# Reshaping a Minibinder Against a DUF7009 Family Protein

The target was a DUF7009 family protein from unclassified Dyadobacter, and the sequence shown may be only one of its domains. The binder was an 80-residue minibinder. Every structure and every statement about binding here was computed; nothing was measured.

Target sequence: MKIRIQKNKVRYRLSKSDVAQLGNEGYLEERTSFPQGELVYAIKSQPAIEQLSASFENQHITIFIPESFAREWPENNVIGIDSNMSVNEQESLYLLVEKDFKCLDNDAEDQSDNYENPNQTC

Starting binder, the first baseline: MEELVDAALRAVEATGRFSNVRRISSPSRGAGDTYFALVELERDDESRLYYLRVYPDGYAYLYRYNSDFDDDPPVLEVRV

Backbone model:
Amino acid sequence: MKIRIQKNKVRYRLSKSDVAQLGNEGYLEERTSFPQGELVYAIKSQPAIEQLSASFENQHITIFIPESFAREWPENNVIGIDSNMSVNEQESLYLLVEKDFKCLDNDAEDQSDNYENPNQTC
Amino acid sequence: MEELVDAALRAVEATGRFSNVRRISSPSRGAGDTYFALVELERDDESRLYYLRVYPDGYAYLYRYNSDFDDDPPVLEVRV
């Protein structure tokens, strides 16, 4: 699973096995180690929500995704889900969770578990 | 939502800026009551992936698959 953060935007990209694990187990995390501790970024399916939300607690970034979406997602052709989450009266956090597609111009990563891309460039 | 997204794709095709236009994902509901899908568009014998986002007011925007929505302007704006 990949994370991108730019200003008030957070994007997760999930491979085939990531989407399957989220649908089957309801949880997925990645850890980035530093000398002083770890950054964790996670996604969790949650019942009774209709939109993405996120939290940042104890060096953990967690995106919450509707369980109904996550459960069906491994078997459908939907690319992903996004939302704007209010932070305060003036600020929002944009959240995007989507399937990860193969790109020919990305040789730095193992893409064997990514979704097929007929163009193969991004 | 499929009819609206497909109408937006026909509007993109009508601009004549792309030689082949194909929707490759099922549409989904997105932020701000929009609909979006992944589309494949051919230009200069190269196919690329784009997000197609359709707004309730009938405007649709095309974004590169790896764009930053705030920092990267839409490639194309059309009216459905």

The starting design was modelled against a mixed surface. At its center, binder Phe36, Leu38 and Tyr51 lay against target Ile79, while Leu49 met target Phe101 and Asn117. Along one edge, the backbones of Ile24 and Ser26 hydrogen-bonded with target Asn77, the Ser28 side chain bonded to the backbone of Gly80, and Ala31 sat on Asp82 and Ser83. Arg53 formed a salt bridge with Asp82. Tyr65 reached Arg13, Lys99, Phe101 and Cys122 of the target. Nearby, binder Asp68 and Asp70 paired with the basic residues Arg4 and Lys9.

## 1. E40L and F69W

Binding after E40L and F69W was predicted to be about the same, so the baseline stayed. Glu40, on a strand, had rested on target Pro118; Leu40 only grazed Asn117. In a loop, Phe69 had touched Tyr94, whereas Trp69 lay across Gln6, Lys9, Val10 and Arg11. Perhaps the broader contact of the larger aromatic ring offset what was lost around position 40.

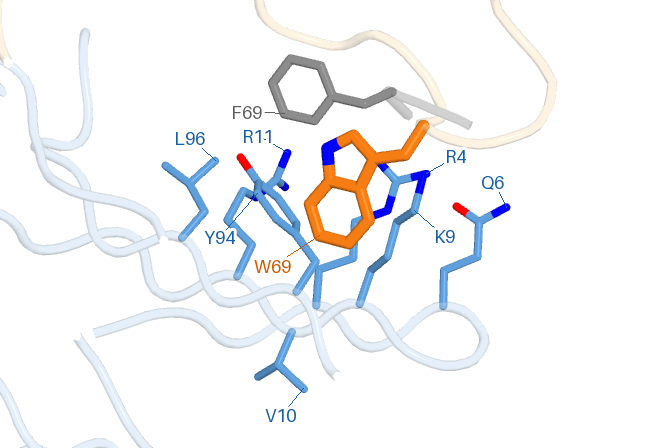
F69W, with the old side chain in gray, the new one in orange and target residues including Gln6, Lys9 and Tyr94 in blue. Each close-up shows one of several predicted models, with close polar atoms joined by dashes; the text goes by what most predictions agree on, which may be fewer bonds.

## 2. S26I, S28K and L49F

The mutant carrying S26I, S28K and L49F was worth a look, because it was predicted to impair binding severely. The baseline was kept. Ser26 and Ser28 had held target Asn77 and Gly80 through hydrogen bonds, and Leu49 had covered Phe101 and Asn117. The model gave no reliable placement for the mutant, so its new contacts could not be read. Lysine's bulk and charge may have suited Ser28's small, polar place poorly, but the three replacements were not separated.

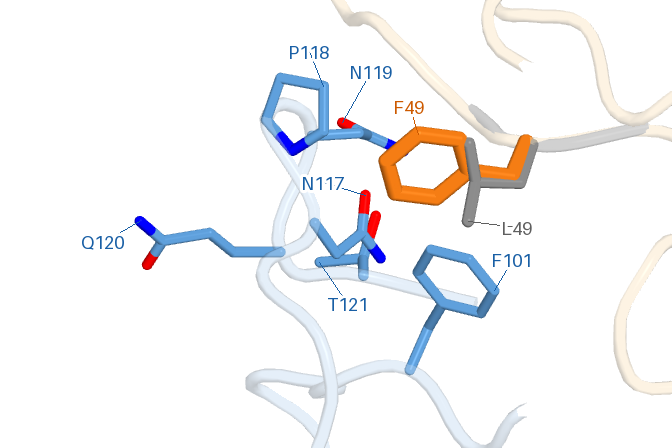
L49F, laid onto the earlier design's pose, near target Phe101, Asn117 and Thr121.

## 3. S25T and D70Q

S25T and D70Q together rendered the binder more potent in the predictions, and both became part of the baseline. Ser25 had only brushed target Ile79 and Phe101; Thr25 rested firmly on both. Gln70 gave up Asp70's salt bridge with Lys9 and merely skimmed Tyr94. Phe69 also gained contact with Arg4 and Gln6. Threonine's extra methyl group probably helped at this nonpolar spot, though the pair was never split.

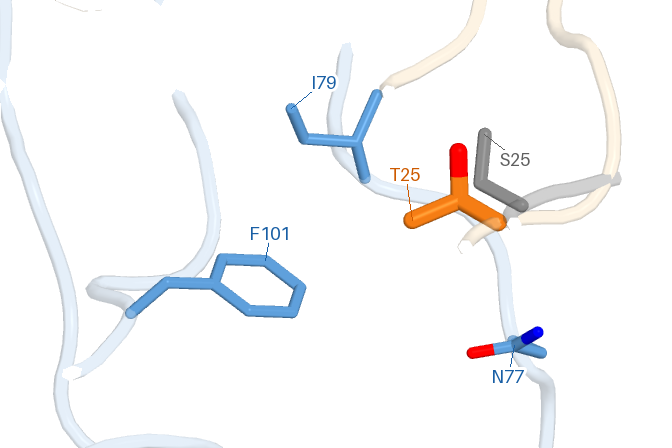
S25T beside target Asn77, Ile79 and Phe101.

## 4. I24Y and T25W

Predicted binding by the I24Y and T25W variant resembled that of the running best, which remained the baseline. Tyr24 lost the backbone hydrogen bond that Ile24 had made to target Asn77. Next to it, Trp25 kept Thr25's contacts with Ile79 and Phe101 and added both packing and a hydrogen bond at Asn77. Elsewhere, Leu49 lost its backbone pairing with Thr121. The larger surface of tryptophan may have been cancelled by these lost bonds.

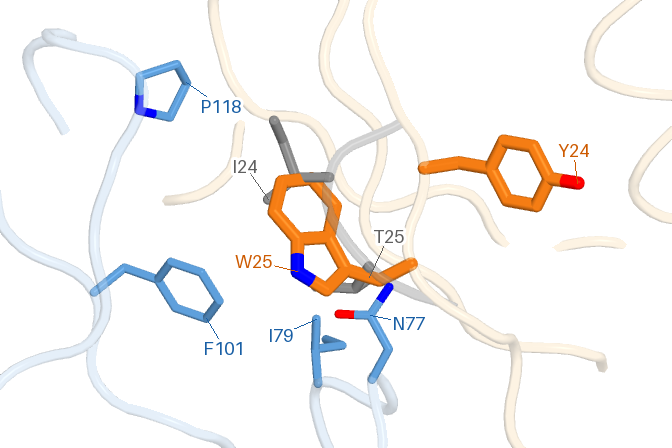
T25W and I24Y near target Asn77, Ile79, Phe101 and Pro118.

## 5. S26D and S47A

In the presence of S26D and S47A, binding to the target appeared enhanced in the predictions, and the mutant became the new baseline. Asp26 preserved the backbone-to-backbone hydrogen bond with target Asn77 and also settled against that residue. Ala47, on a strand, stayed against Asn119 just as Ser47 had. Binder Arg22 newly touched Pro118. A polar side chain beside polar Asn77 was a plausible fit, but the gain could not be assigned to either replacement.

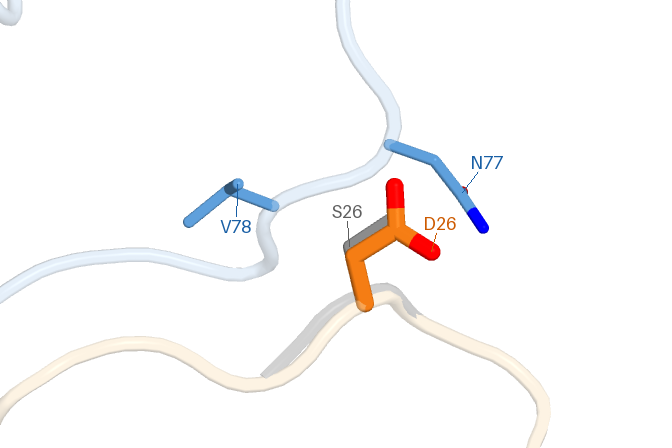
S26D beside target Asn77 and Val78.

## 6. R22L, D26L and R48E

Binding after R22L, D26L and R48E was predicted to be far weaker, and none of the three was carried forward. Leu22 lost Arg22's contact with target Pro118. Leu26 kept the backbone bond with Asn77 but shifted its packing to Val78. Glu48 left Thr121, which Arg48 had touched, and only skimmed Gln120. Glu40 also lost a hydrogen bond to Asn119. The shorter side chain at position 22 probably could not reach as far, but the share of each replacement was unknown.

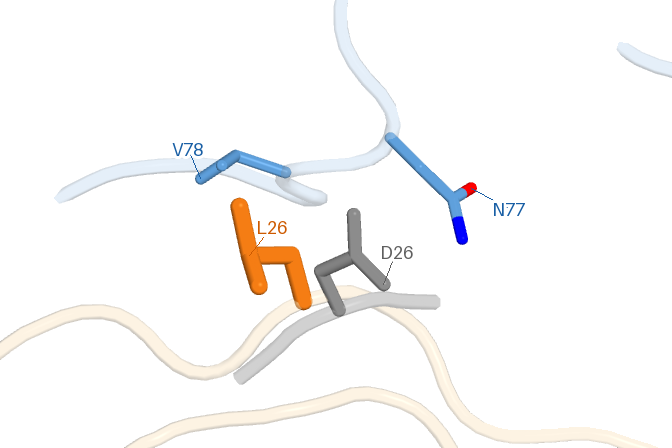
D26L beside target Asn77 and Val78.

## 7. A31I and E40S

The A31I and E40S mutant was worth a look, because it was predicted not to move binding noticeably. The baseline was unchanged. Ile31 kept Ala31's backbone hydrogen bond to target Asp82 and its packing there and on Ser83, then added Tyr94. Ser40 held the hydrogen bond to Asn119 but lost Glu40's packing on Pro118 and Asn119. Asp68 also lost its salt bridge with Arg4. A larger nonpolar residue at 31 may have been balanced by the smaller one at 40.

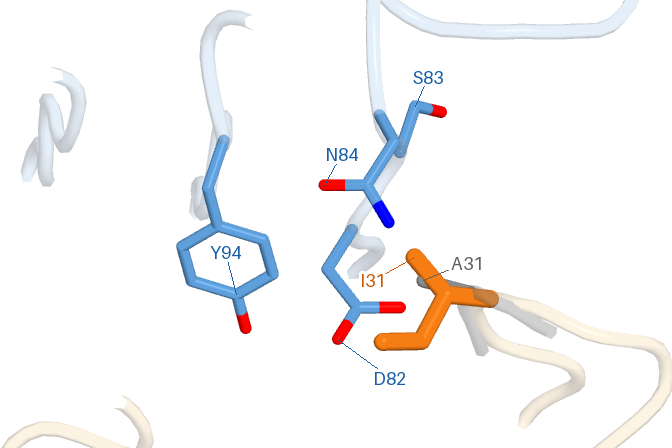
A31I near target Asp82, Ser83, Asn84 and Tyr94.

## 8. A31V, E46V and Y63W

A31V, E46V and Y63W rendered the binder more potent in the predictions, and all three entered the baseline. Val31 retained the backbone bond to target Asp82 and the contact with Ser83 while adding Tyr94. Val46, like Glu46, only skimmed Thr121, and neither Tyr63 nor Trp63 held any target residue. The added nonpolar surface at 31 was the likeliest contributor. Still, Ile31 had made the same contacts in a mutant that gained nothing, so contacts alone did not settle the matter.

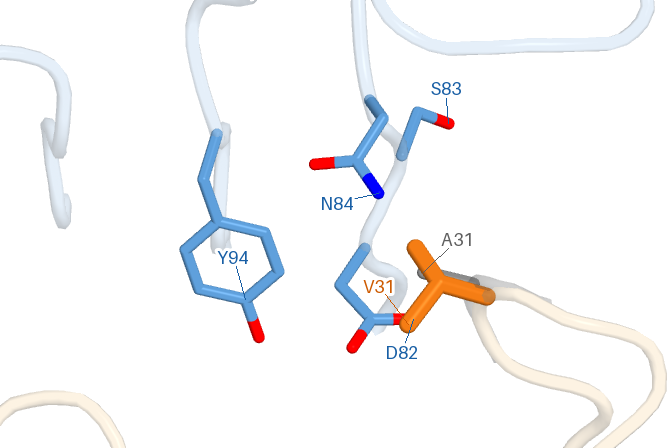
A31V near target Asp82, Ser83, Asn84 and Tyr94.

## 9. P27A, E40S and F69M

Predicted binding by the P27A, E40S and F69M variant surpassed that of the running best, making it the next baseline. Ser40 hydrogen-bonded with target Asn119, where Glu40 had only grazed Asn117 and Pro118. Ala27 came lightly near Val78. Met69 gave up Phe69's broad contact with residues such as Arg4, Lys9 and Tyr94, keeping only a glancing touch on Tyr94 and Leu96. Meanwhile, Thr25 regained Phe101 and Phe36 gained Ile81. The small polar serine probably suited Asn119, but the contacts did not fully explain the gain.

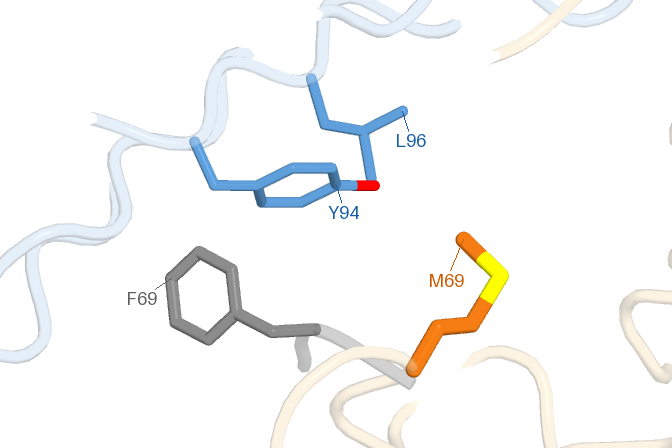
F69M, with the old binder laid onto the new pose, near target Tyr94 and Leu96.

## 10. D33G, L41A and N66G

In the presence of D33G, L41A and N66G, predicted binding appeared essentially unaffected, and the baseline stood. Positions 33 and 41 touched no target residue before or after. In its loop, Asn66 had hydrogen-bonded with target Arg13; Gly66 instead used its backbone to bond to Arg4 and Arg11. Thr25 lost Phe101 along the way. Glycine has no side chain to replace asparagine's, so the new backbone bonds may have compensated.

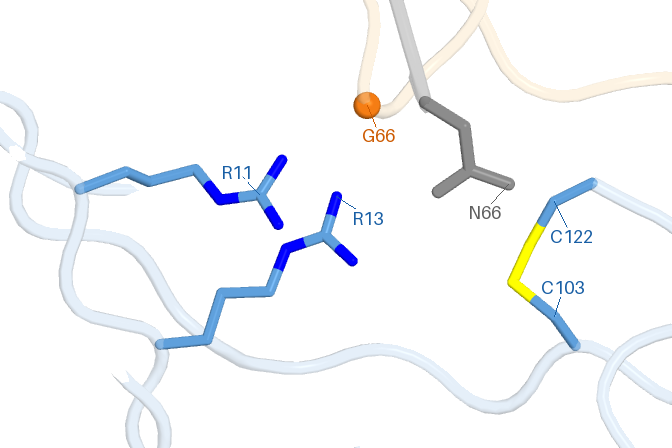
N66G near target Arg11, Arg13, Cys103 and Cys122.

## 11. G32E and T34S

Binding after G32E and T34S was predicted to be about the same, leaving the baseline in place. Neither position met the target in either version. Small shifts appeared nearby: Val31 exchanged target Asn84 for Tyr94, and Asp68 lost its salt bridge with Lys9. The flat outcome probably reflected how far both replacements sat from the target.

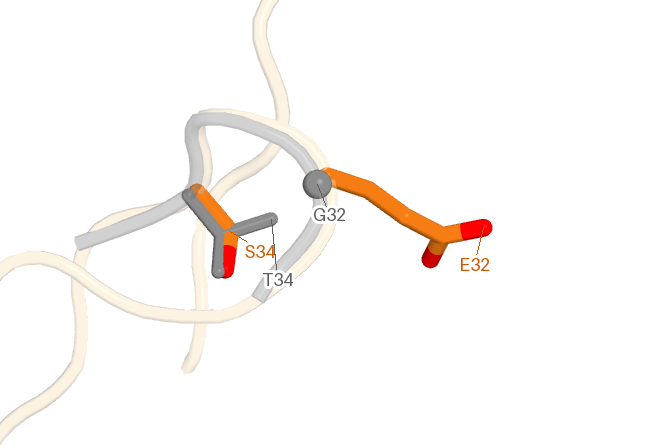
G32E and T34S, with no target residue close enough to be drawn.

## 12. A14R, S19A and R29L

The A14R, S19A and R29L mutant was worth a look, because it was predicted to impair binding. The baseline was retained. Positions 14, on a helix, and 19, in a loop, made no target contact before or after. Arg29, on a strand, had only grazed target Ile81, and Leu29 lost even that. Phe36 gained contact with Leu96. These small changes did not explain the decline, and no single replacement could be blamed.

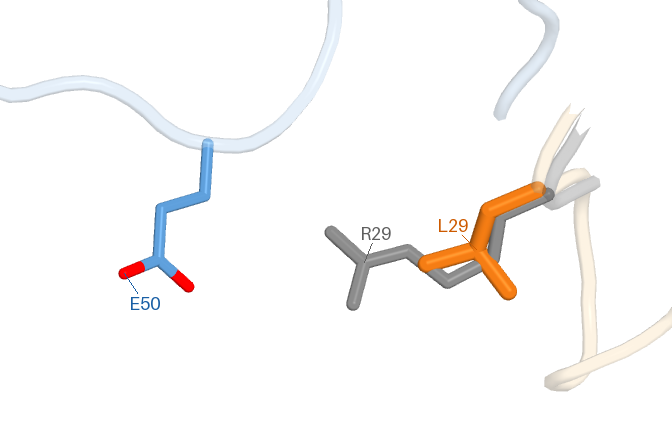
R29L, with target Glu50 drawn.

## 13. T25W, G30K and Y65L

T25W, G30K and Y65L rendered the binder far less potent in the predictions, so the baseline did not change. Tyr65 had bonded to target Arg13 and to the backbones of Lys99 and Phe101, while packing against Phe101, Cys103 and Cys122. Leu65 kept only Cys122. Trp25 held Phe101 but exchanged Ile79 for Asn77, and Lys30 lost Gly30's light touch on Asp82. Ile24 and Asp26 also lost their backbone bonds with Asn77. Leucine has no hydroxyl group to replace tyrosine's, a probable but unisolated cause.

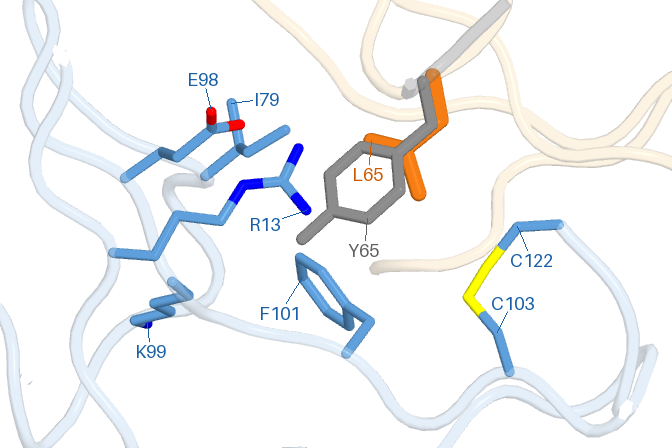
Y65L near target residues including Arg13, Lys99, Phe101 and Cys122.

## 14. S28Q, G30E and F36E

Predicted binding by the S28Q, G30E and F36E variant trailed far behind that of the running best, which was kept. Gln28 touched target Val78 but lost Ser28's hydrogen bond to the Gly80 backbone. Glu30 packed on Ile81 and Asp82 and bonded to the Asp82 backbone, yet brought like charges together. Glu36 only skimmed Ile79, whereas Phe36 had covered Ile79, Ile81 and Asp82. Negative charge probably suited neither the nonpolar surface nor the neighborhood of Asp82, though the effects remained combined.

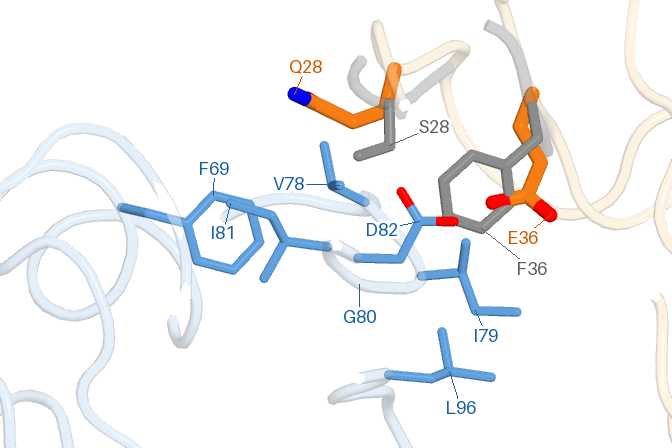
S28Q and F36E near target residues including Val78, Ile79, Gly80 and Asp82.

## 15. A11E and N66G

In the presence of A11E and N66G, predicted binding appeared largely unaffected, and the baseline held. Position 11, on a helix, touched nothing on the target in either version. Gly66 again replaced Asn66's bond to target Arg13 with backbone bonds to Arg4 and Arg11. Tyr51 and the Tyr65 backbone lost bonds to Arg13, while Arg48's backbone gained one to Asn119. The new bonds may have made up for the old.

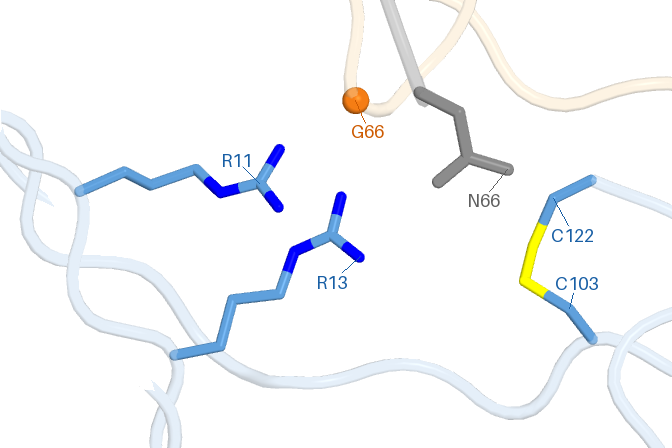
N66G near target Arg11, Arg13, Cys103 and Cys122.

## 16. D33G and N66G

Binding after D33G and N66G was predicted to be about the same, with no change to the baseline. Position 33 again had no target contact. Gly66 made the same backbone bonds to target Arg4 and Arg11, while Tyr51 and Tyr65 lost their hydrogen bonds to Arg13. The exchange of one set of arginine contacts for another offered a plausible reason for the flat result.

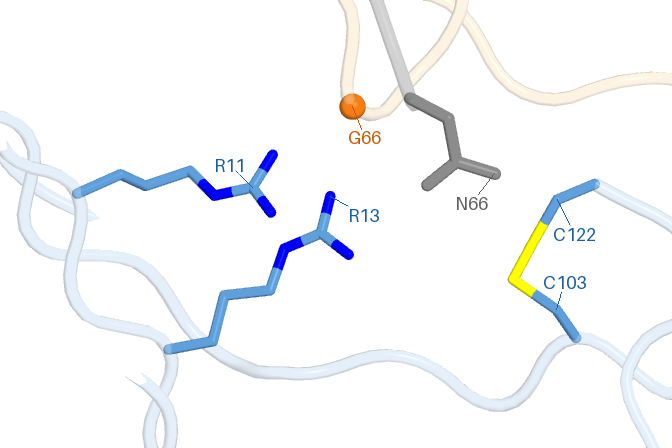
N66G, modelled alongside D33G, near target Arg11, Arg13, Cys103 and Cys122.

## 17. Y51M and Q70N

The Y51M and Q70N mutant was worth a look, because it was predicted not to move binding appreciably. The baseline remained. Tyr51 had bonded to target Arg13 and Glu98 and packed on Ile79 and Glu98; Met51 kept only Ile79. Asn70 skimmed Lys9 and Tyr94, which Gln70 had met more firmly. Asp68 moved its salt bridge from Lys9 to Arg4. Methionine's nonpolar side chain probably preserved the contact with Ile79.

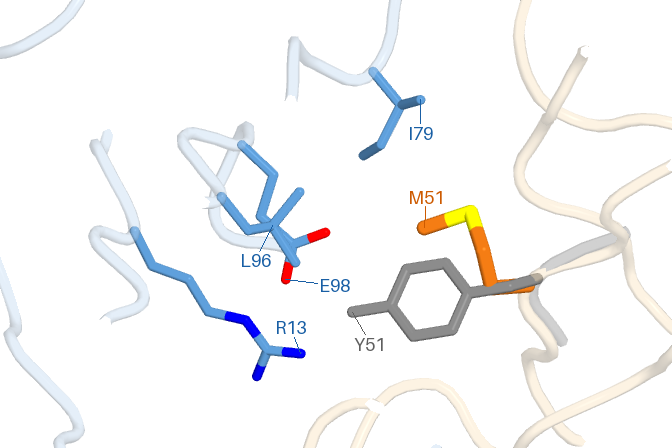
Y51M near target Arg13, Ile79, Leu96 and Glu98.

## The resulting design

The mutant from section 9 was the overall best, and its binding was predicted to be far stronger than that of the starting design.

Final binder: MEELVDAALRAVEATGRFSNVRRITDASRGVGDTYFALVSLERDDVARLYYLRVYPDGYAYLWRYNSDMQDDPPVLEVRV

It combined S25T, S26D, P27A, A31V, E40S, E46V, S47A, Y63W, F69M and D70Q.

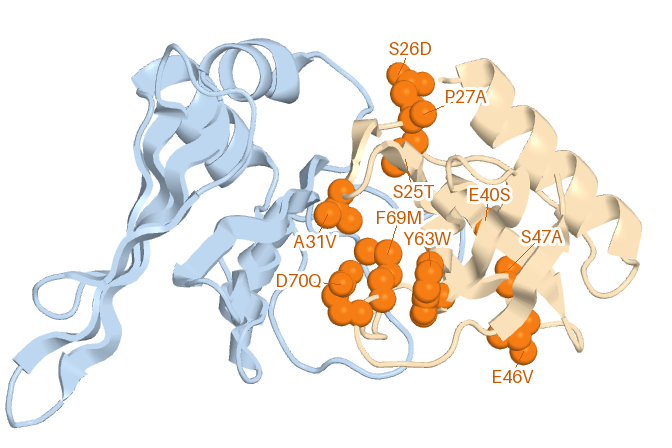
The whole final complex, with the target in pale blue, the binder in pale orange and the side chains that differ from the start as orange spheres.

## What this target wants from a binder

The predictions favored a nonpolar center with hydrogen bonds around it. Phe36 covered target Ile79 and Ile81, and Tyr65 combined aromatic packing with hydrogen bonds near Arg13 and Phe101. Glutamate at 36 and leucine at 65 each appeared in a much weaker mutant, always with other replacements. At 28, small, polar serine looked preferable to lysine or glutamine, with the same caution.

Threonine at 25 and valine at 31 suited the edge of this surface. Tryptophan at 25 gave mixed results, and isoleucine at 31 was neutral in its one mutant. At 26, aspartate accompanied a gain, while isoleucine and leucine accompanied large losses. Arg22, Arg29 and Arg48 were also best left alone on this evidence, although none was tested singly.

Other positions were more forgiving. Position 40 accepted leucine or serine, position 69 accepted tryptophan or methionine, and methionine at 51 was tolerated. Glycine at 66 was neutral in every mutant that carried it. Near the target's basic residues, Asp68 moved between Arg4 and Lys9, while glutamine at 70 accompanied a gain despite the loss of a salt bridge.

The predictions advised against placing negative charge near target Asp82 or against Ile79, and against trading away Tyr65's hydrogen bonds. Because replacements were tried in groups, these remained preferences, not proven rules.